Researcher: The target is a cadherin-like domain-containing protein from Vibrio, with the sequence: DEAKVTVTVNPVNNAPTIKVDAVESITEDAVSTDTVVATLEVADTDTPEDQLTISLENNSNGYFVLVGNEVKLTQAGVDAVNNDELNLKDLTISASVSDGVNPTANDSDSLVVNRVNDAPTVENAI

The starting minibinder is: SPHLESLEVEKGEDNMLHFVFVYDGISYSLDIYYYEDGEVESAYLQREGSKAWYNYTSDELIEALSLAAEEALEKIIEIAKELGVKLERR

The two are predicted to dock like this:
Amino acid sequence: DEAKVTVTVNPVNNAPTIKVDAVESITEDAVSTDTVVATLEVADTDTPEDQLTISLENNSNGYFVLVGNEVKLTQAGVDAVNNDELNLKDLTISASVSDGVNPTANDSDSLVVNRVNDAPTVENAI
Amino acid sequence: SPHLESLEVEKGEDNMLHFVFVYDGISYSLDIYYYEDGEVESAYLQREGSKAWYNYTSDELIEALSLAAEEALEKIIEIAKELGVKLERR
Repeated sequence: DEAKVTVTVNPVNNAPTIKVDAVESITEDAVSTDTVVATLEVADTDTPEDQLTISLENNSNGYFVLVGNEVKLTQAGVDAVNNDELNLKDLTISASVSDGVNPTANDSDSLVVNRVNDAPTVENAI
Repeated sequence: SPHLESLEVEKGEDNMLHFVFVYDGISYSLDIYYYEDGEVESAYLQREGSKAWYNYTSDELIEALSLAAEEALEKIIEIAKELGVKLERR
């Protein structure tokens, strides 16, 4: 007899997917509220009239803000990155997408915070 | 130059404010849900042509709009306050 096959019937439409693509690293004292720390890539469902809801997750400290598909540091995020007492070594960006029908899809990605204890004076060449 | 071109608000059923505004030629829809005491429960922002709504806390919404559409944010805060909704900086 042939091998058993289990078939799962999908709901009315395909669930959306999300990918969080964080930058590899950021450096203290070289960040601003214009610093993009991640981008979100959302794959649409195959039903064009579906509406998607995108949220940042685990952002209670308020370090991040989502502007379009870009995740940027808030002023609180900049201050935290530059705060030697917090001594942050990494940051994790988490996001979710829902179409209101299927289970919520989530993703997270992390970046390294490069510490500079006595940050050298960085003159803007630009 | 980017600027607020229009802004309308409608107070919806179930403690919701619905804003529609045009900033720098782009139309946005913003739905703010609030509790009976006026505290913001959640906010959803959609850009014309996108099927995606971005869900924000009140603090996140303020930060996003301050970066993208400050003049609209100023008006939205004023209107929310007049309607008893606590959308405040800080």

Modeller: All structures and changes in binding here are computed, not measured.

Researcher: How would you categorise the binder swaps A52E/E60L: affinity-enhancing, reducing or neutral?

Modeller: Affinity-reducing, by prediction. Binder A52, on strand 5, rests against target I54, and E60, on helix 1, hydrogen-bonds to target N59. Leucine cannot make that bond, and glutamate may sit poorly beside isoleucine, but the mutant has no reliable pose and neither swap is isolated. The starting design remains the baseline.

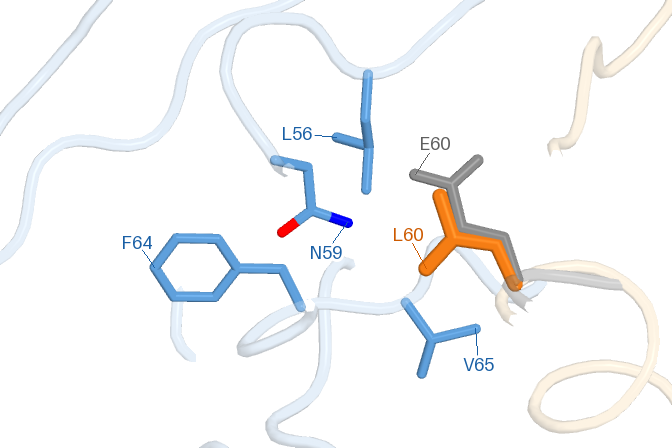
E60L is overlaid on the baseline pose near target N59 and V65, with the old side chain gray, the new one orange and target residues blue. Dashes in these pictures mark polar contacts in a single prediction; the discussion ignores those that don't recur across predictions.

Researcher: Does E60T/A64V strengthen the binder's hold?

Modeller: No, predicted binding gets weaker. Threonine may be too short to reach target N59, while valine may crowd target V65, L66 and V67, which binder A64 only grazes. Without a dependable pose, either could be responsible.

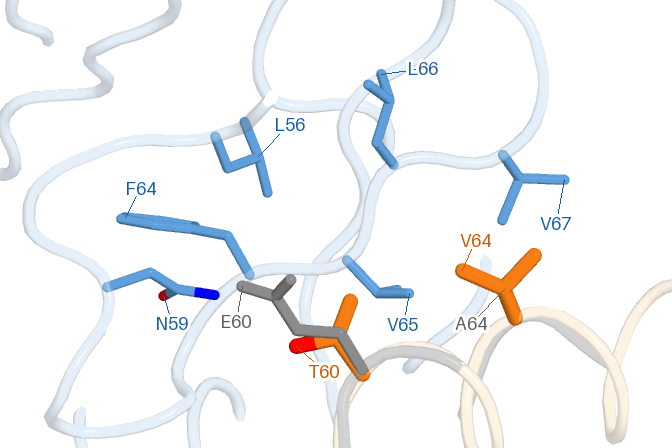
E60T/A64V is overlaid on the baseline pose near target N59, V65, L66 and V67.

Researcher: Tell me whether N55D improves affinity.

Modeller: No, computed affinity drops. Binder N55 pairs its backbone with target I54, and both touches and hydrogen-bonds to target S55. The mutant's placement is uncertain, but aspartate is nearly the same shape, so its negative charge may be unwelcome on this acidic target.

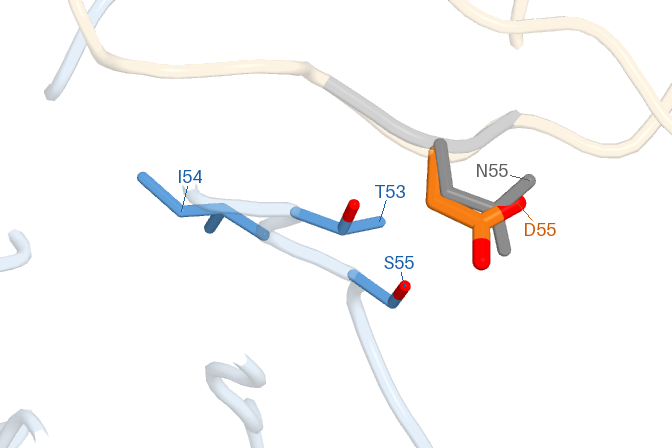
N55D is overlaid on the baseline pose beside target T53, I54 and S55.

Researcher: Which category does E63Q fall into?

Modeller: Affinity-enhancing, as modelled. Like the glutamate, this helix glutamine lies against target V65 and T74. Elsewhere, binder L67 gains contact with target V67, while binder N55 stops packing against target S55. Removing a charge beside a hydrophobic patch plausibly helps the helix settle. E63Q joins the baseline.

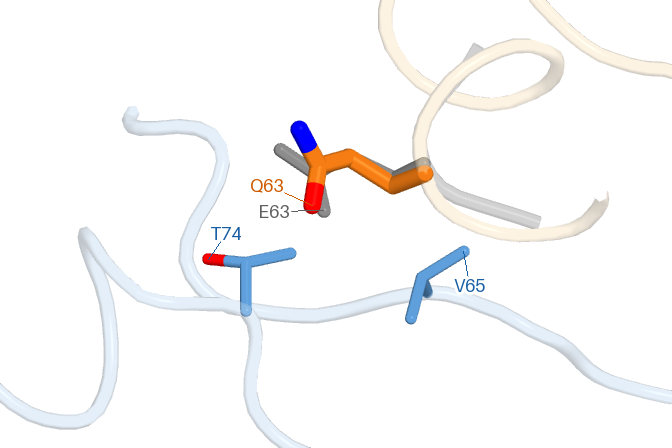
E63Q is shown with target V65 and T74.

Researcher: Does Y56W tighten binding?

Modeller: No, binding is predicted to be far weaker. Binder Y56, on strand 5, leans on target L66 and hydrogen-bonds to its backbone. No trustworthy pose emerges for tryptophan, which is bulkier and lacks the hydroxyl, so it probably cannot reproduce that fit.

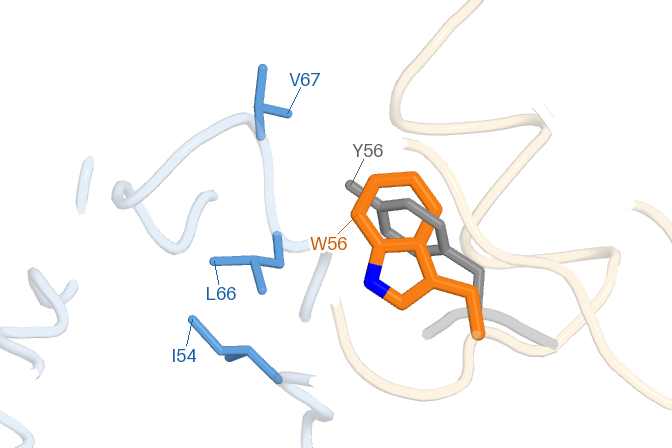
Y56W is overlaid on the baseline pose near target I54, L66 and V67.

Researcher: Can you say whether Y54R improves affinity?

Modeller: No, predicted affinity drops sharply. Binder Y54 covers target I54, L66 and G68, and hydrogen-bonds to the backbone of that glycine. Arginine's contacts are uncertain, but it would bring a charge into a largely nonpolar site.

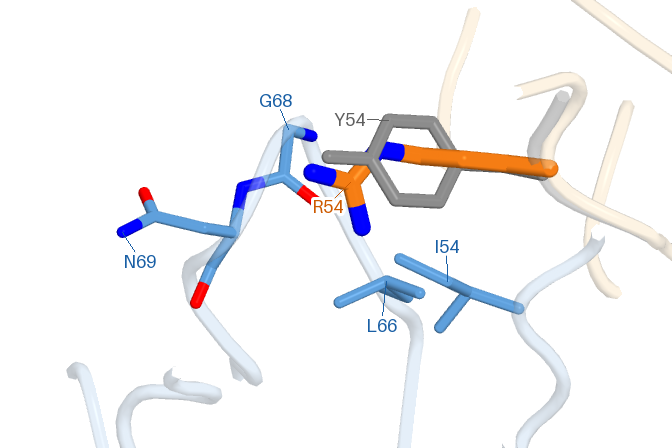
Y54R is overlaid on the baseline pose near target I54, L66 and G68.

Researcher: Is Y56R enhancing, reducing or neutral?

Modeller: Strongly affinity-reducing in the prediction, with no reliable pose. Arginine can donate hydrogen bonds, but its flexible, charged chain seems a poor substitute for a ring that rests on target L66 while presenting a hydroxyl to the backbone.

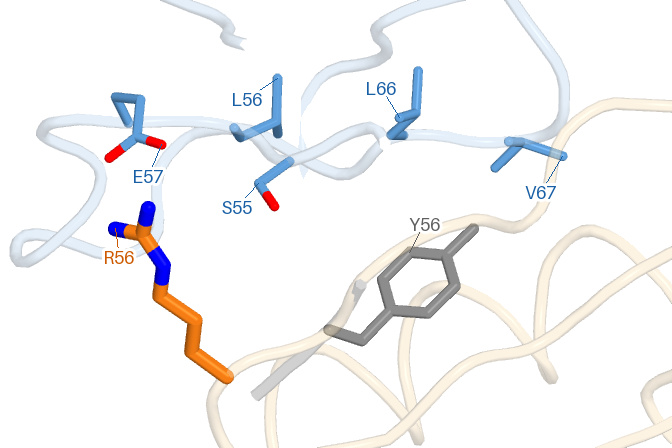
Y56R is overlaid on the baseline pose near target L56, L66 and V67.

Researcher: Does K51T strengthen the hold on the target?

Modeller: No, modelled binding weakens. Binder K51, in a loop, touches target D44 and L52, forming a salt bridge with the first and a backbone hydrogen bond with the second. Threonine merely brushes target D50 and Q51. Binder A52 picks up target L52, but binder L67 loses target V67. Lysine's reach and charge probably anchor the loop.

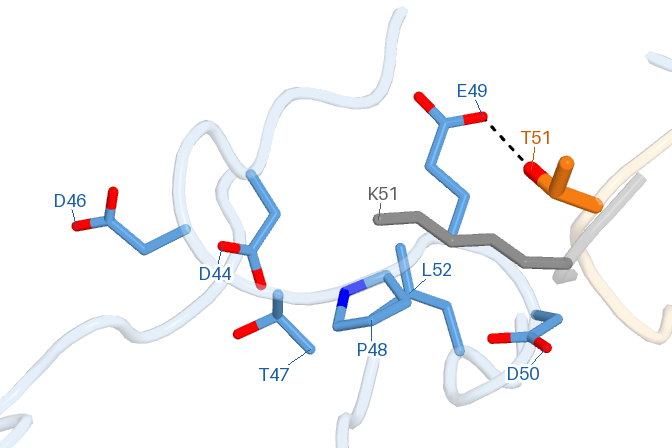
K51T is shown with target D44, D50 and L52.

Researcher: Tell me whether affinity improves with W53R.

Modeller: Yes, predicted affinity improves. Binder W53 lies against target Q51 and makes backbone hydrogen bonds with target L52 and I54. Arginine keeps all that, adds packing against target T53, and hydrogen-bonds to both Q51 and T53. Binder Q46 also gains a bond to target Q51. These polar neighbours appear to suit arginine's branched tip better than an aromatic ring. W53R is carried forward.

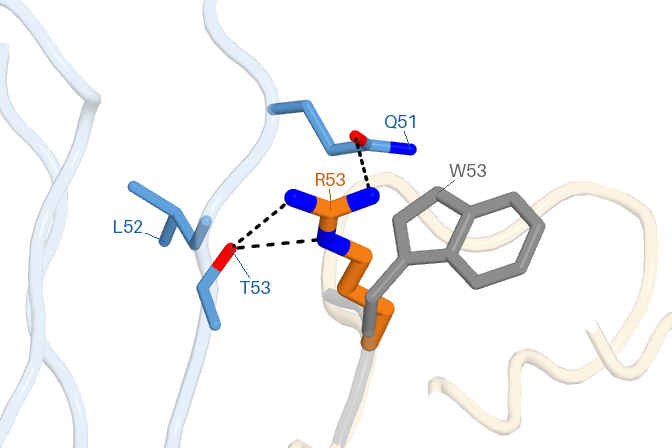
W53R is shown with target Q51, L52 and T53.

Researcher: How would you classify Y54N?

Modeller: As heavily affinity-reducing, by computation. The mutant cannot be placed with confidence, but small, polar asparagine presumably fails to replace tyrosine's hydrophobic cover over target I54 and L66.

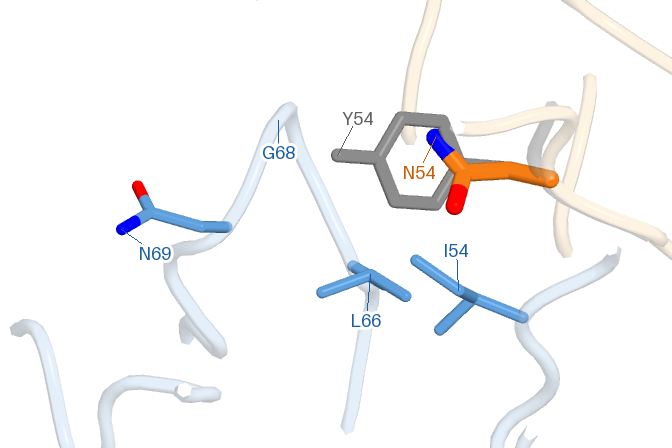
Y54N is overlaid on the baseline pose near target I54, L66 and G68.

Researcher: Does Y54W/E60H make the binder hold more firmly?

Modeller: No, the expected hold is much weaker. Tryptophan may be too large for tyrosine's place by target L66 and G68, and histidine may lose glutamate's bond to target N59. The pose is uncertain, and the two effects cannot be separated.

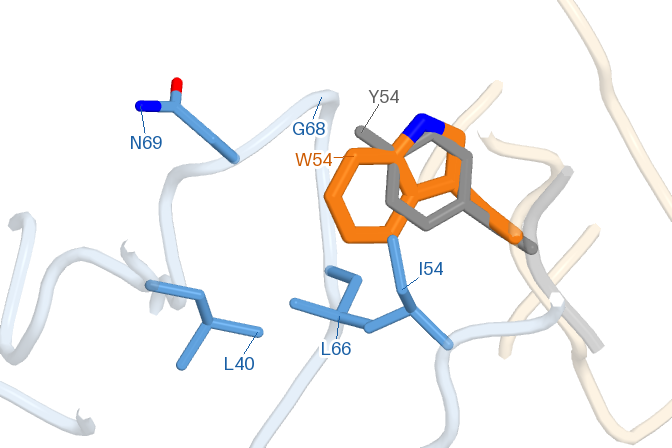
Y54W is shown with target I54, L66 and G68.

Researcher: Would N55K improve affinity?

Modeller: Yes, predicted affinity improves greatly. Lysine keeps the backbone bond to target I54, loses the hydrogen bond to target S55 and gains no partner, so the contacts don't explain it. Longer-range attraction to the acidic target would fit both this result and the loss with aspartate. N55K enters the baseline.

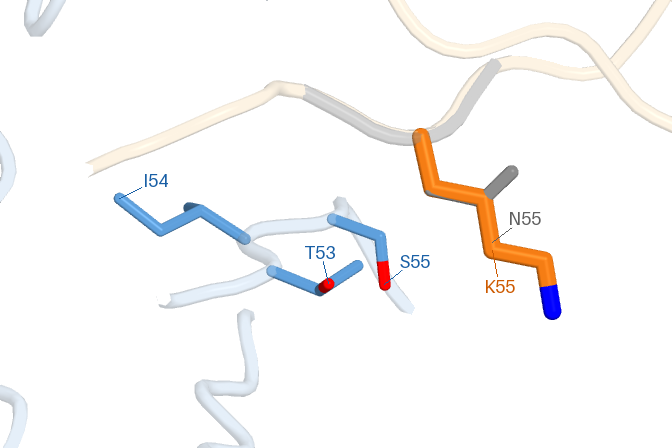
N55K is shown with target T53, I54 and S55.

Researcher: What category fits R53K?

Modeller: Affinity-reducing, as predicted. The backbone bonds to target L52 and I54 survive, but the packing and hydrogen bonds with target Q51 and T53 disappear. Since the charge is unchanged, arginine's advantage probably comes from its broad guanidinium group, which can engage both neighbours.

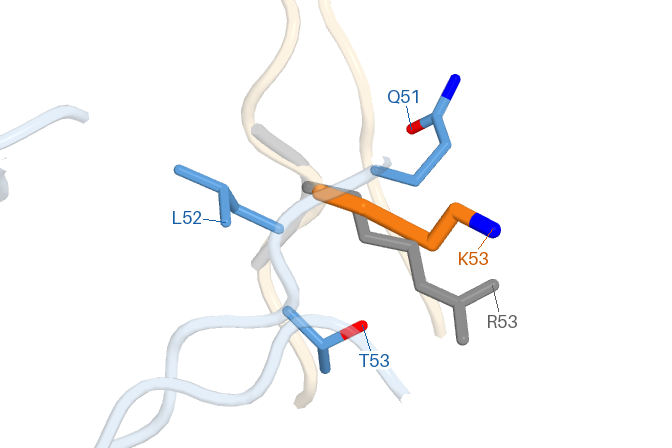
R53K is shown with target Q51, L52 and T53.

Researcher: Does Q63A/A68I strengthen binding?

Modeller: Yes, it strengthens modelled binding. On the binder helix, A63 still touches target V65 but gives up target T74, while I68 packs against target V67, which alanine scarcely reaches. Added hydrophobic contact is a plausible cause, though neither swap can be credited alone. Both join the baseline.

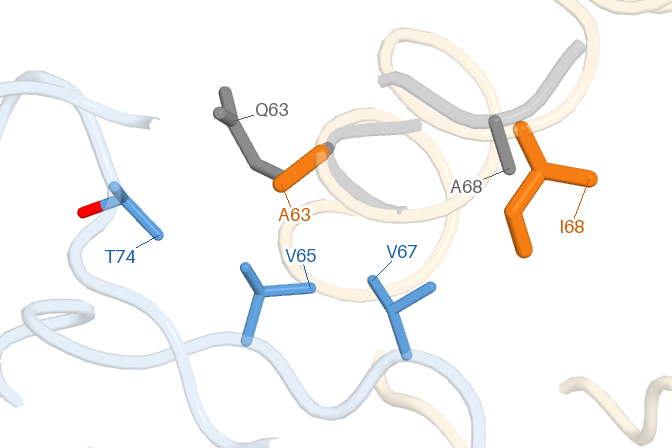
Q63A/A68I is shown with target V65, V67 and T74.

Researcher: Tell me whether Y54V raises affinity.

Modeller: No, computed affinity is about steady. Valine keeps target L66 but loses target I54 and G68. Binder Q46 and R53 lose their hydrogen bonds to target Q51, and binder Y56 its packing on target L66. Binder K51 may compensate by reaching target P48 and the backbone of target Q51. A smaller hydrophobic residue seems tolerable, but the baseline keeps tyrosine.

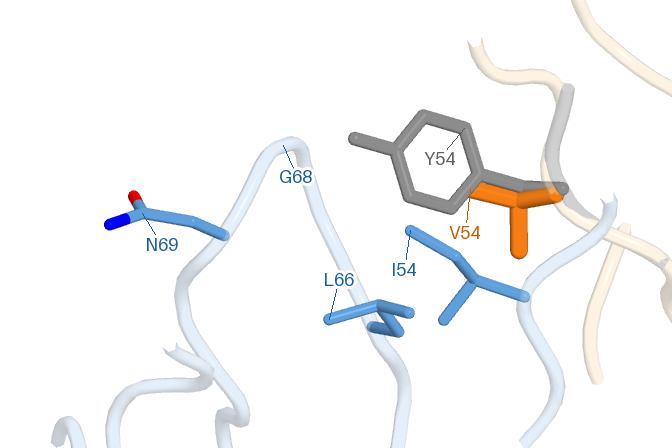
Y54V is shown with target I54, L66 and G68.

Researcher: Is R53S/Y56V enhancing, reducing or neutral?

Modeller: Severely affinity-reducing by prediction, with no dependable pose. Serine is probably too short to span target Q51 and T53, and valine has no hydroxyl for the backbone of target L66. Each swap's share of the loss is unknown.

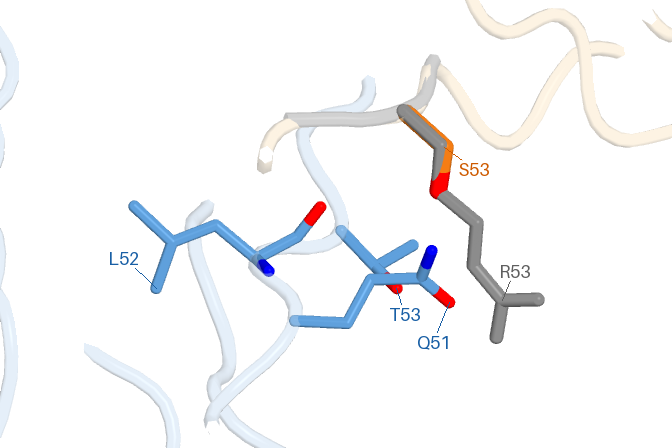
R53S is overlaid on the baseline pose beside target Q51, L52 and T53.

Researcher: Does Y54I give a stronger hold?

Modeller: No, predicted binding stays roughly where it is, so tyrosine remains. Isoleucine touches target L66 and G68, losing target I54 and the hydrogen bond to G68. Binder A52 now meets target I54, and binder K51 trades packing on target L52 for a backbone bond with target Q51, which loses its bonds to binder Q46 and R53. As with valine, hydrophobic contact seems to matter more than the hydroxyl.

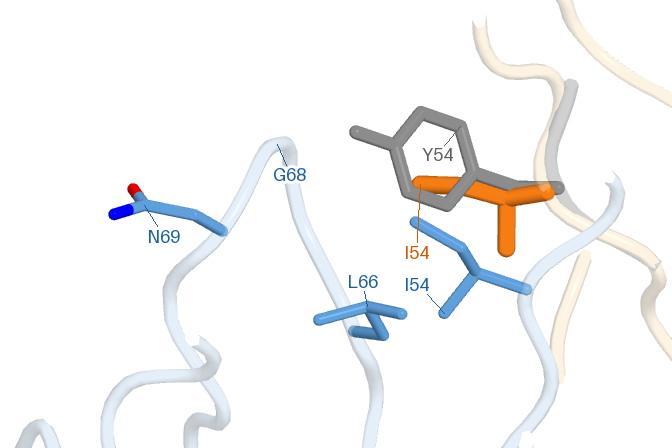
Y54I is shown with target I54, L66 and G68.

Researcher: Which design ranks best overall?

Modeller: The one carrying W53R/N55K/E63A/A68I, which is predicted to bind far better than the start. Its sequence is: SPHLESLEVEKGEDNMLHFVFVYDGISYSLDIYYYEDGEVESAYLQREGSKARYKYTSDELIAALSLIAEEALEKIIEIAKELGVKLERR

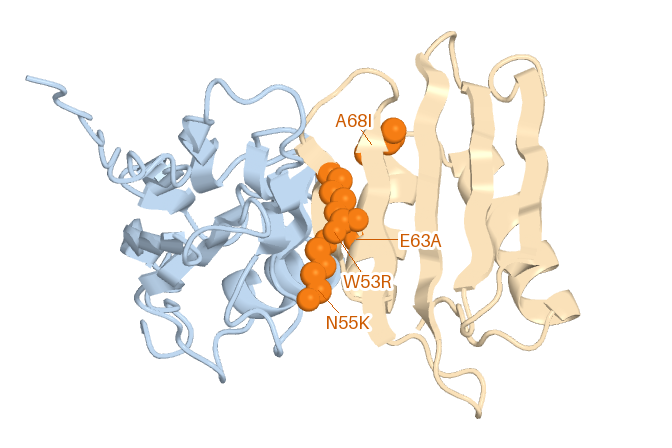
The whole final complex is shown with the target pale blue, the binder pale orange and side chains that differ from the start as orange spheres.

Researcher: What does this target want from a binder?

Modeller: The predictions favour backbone pairing with target L52 and I54 through binder positions 51, 53 and 55. At 51 they prefer lysine to threonine, and in the best design it hydrogen-bonds to target T45 and T47 in an acidic loop. They favour arginine at 53, engaging target Q51 and T53, and lysine at 55, perhaps for its charge.

Around target L66, they favour tyrosine at binder 56, and tyrosine, valine or isoleucine at binder 54. On the binder helix, they prefer an uncharged residue at 63 against target V65, with L67 and I68 covering target V67. Keeping binder E60 for target N59 looks prudent, although it changes only alongside other swaps.

They disfavour aspartate at binder 55, arginine or asparagine at 54, and tryptophan or arginine at 56, with especially large predicted losses at those last two positions.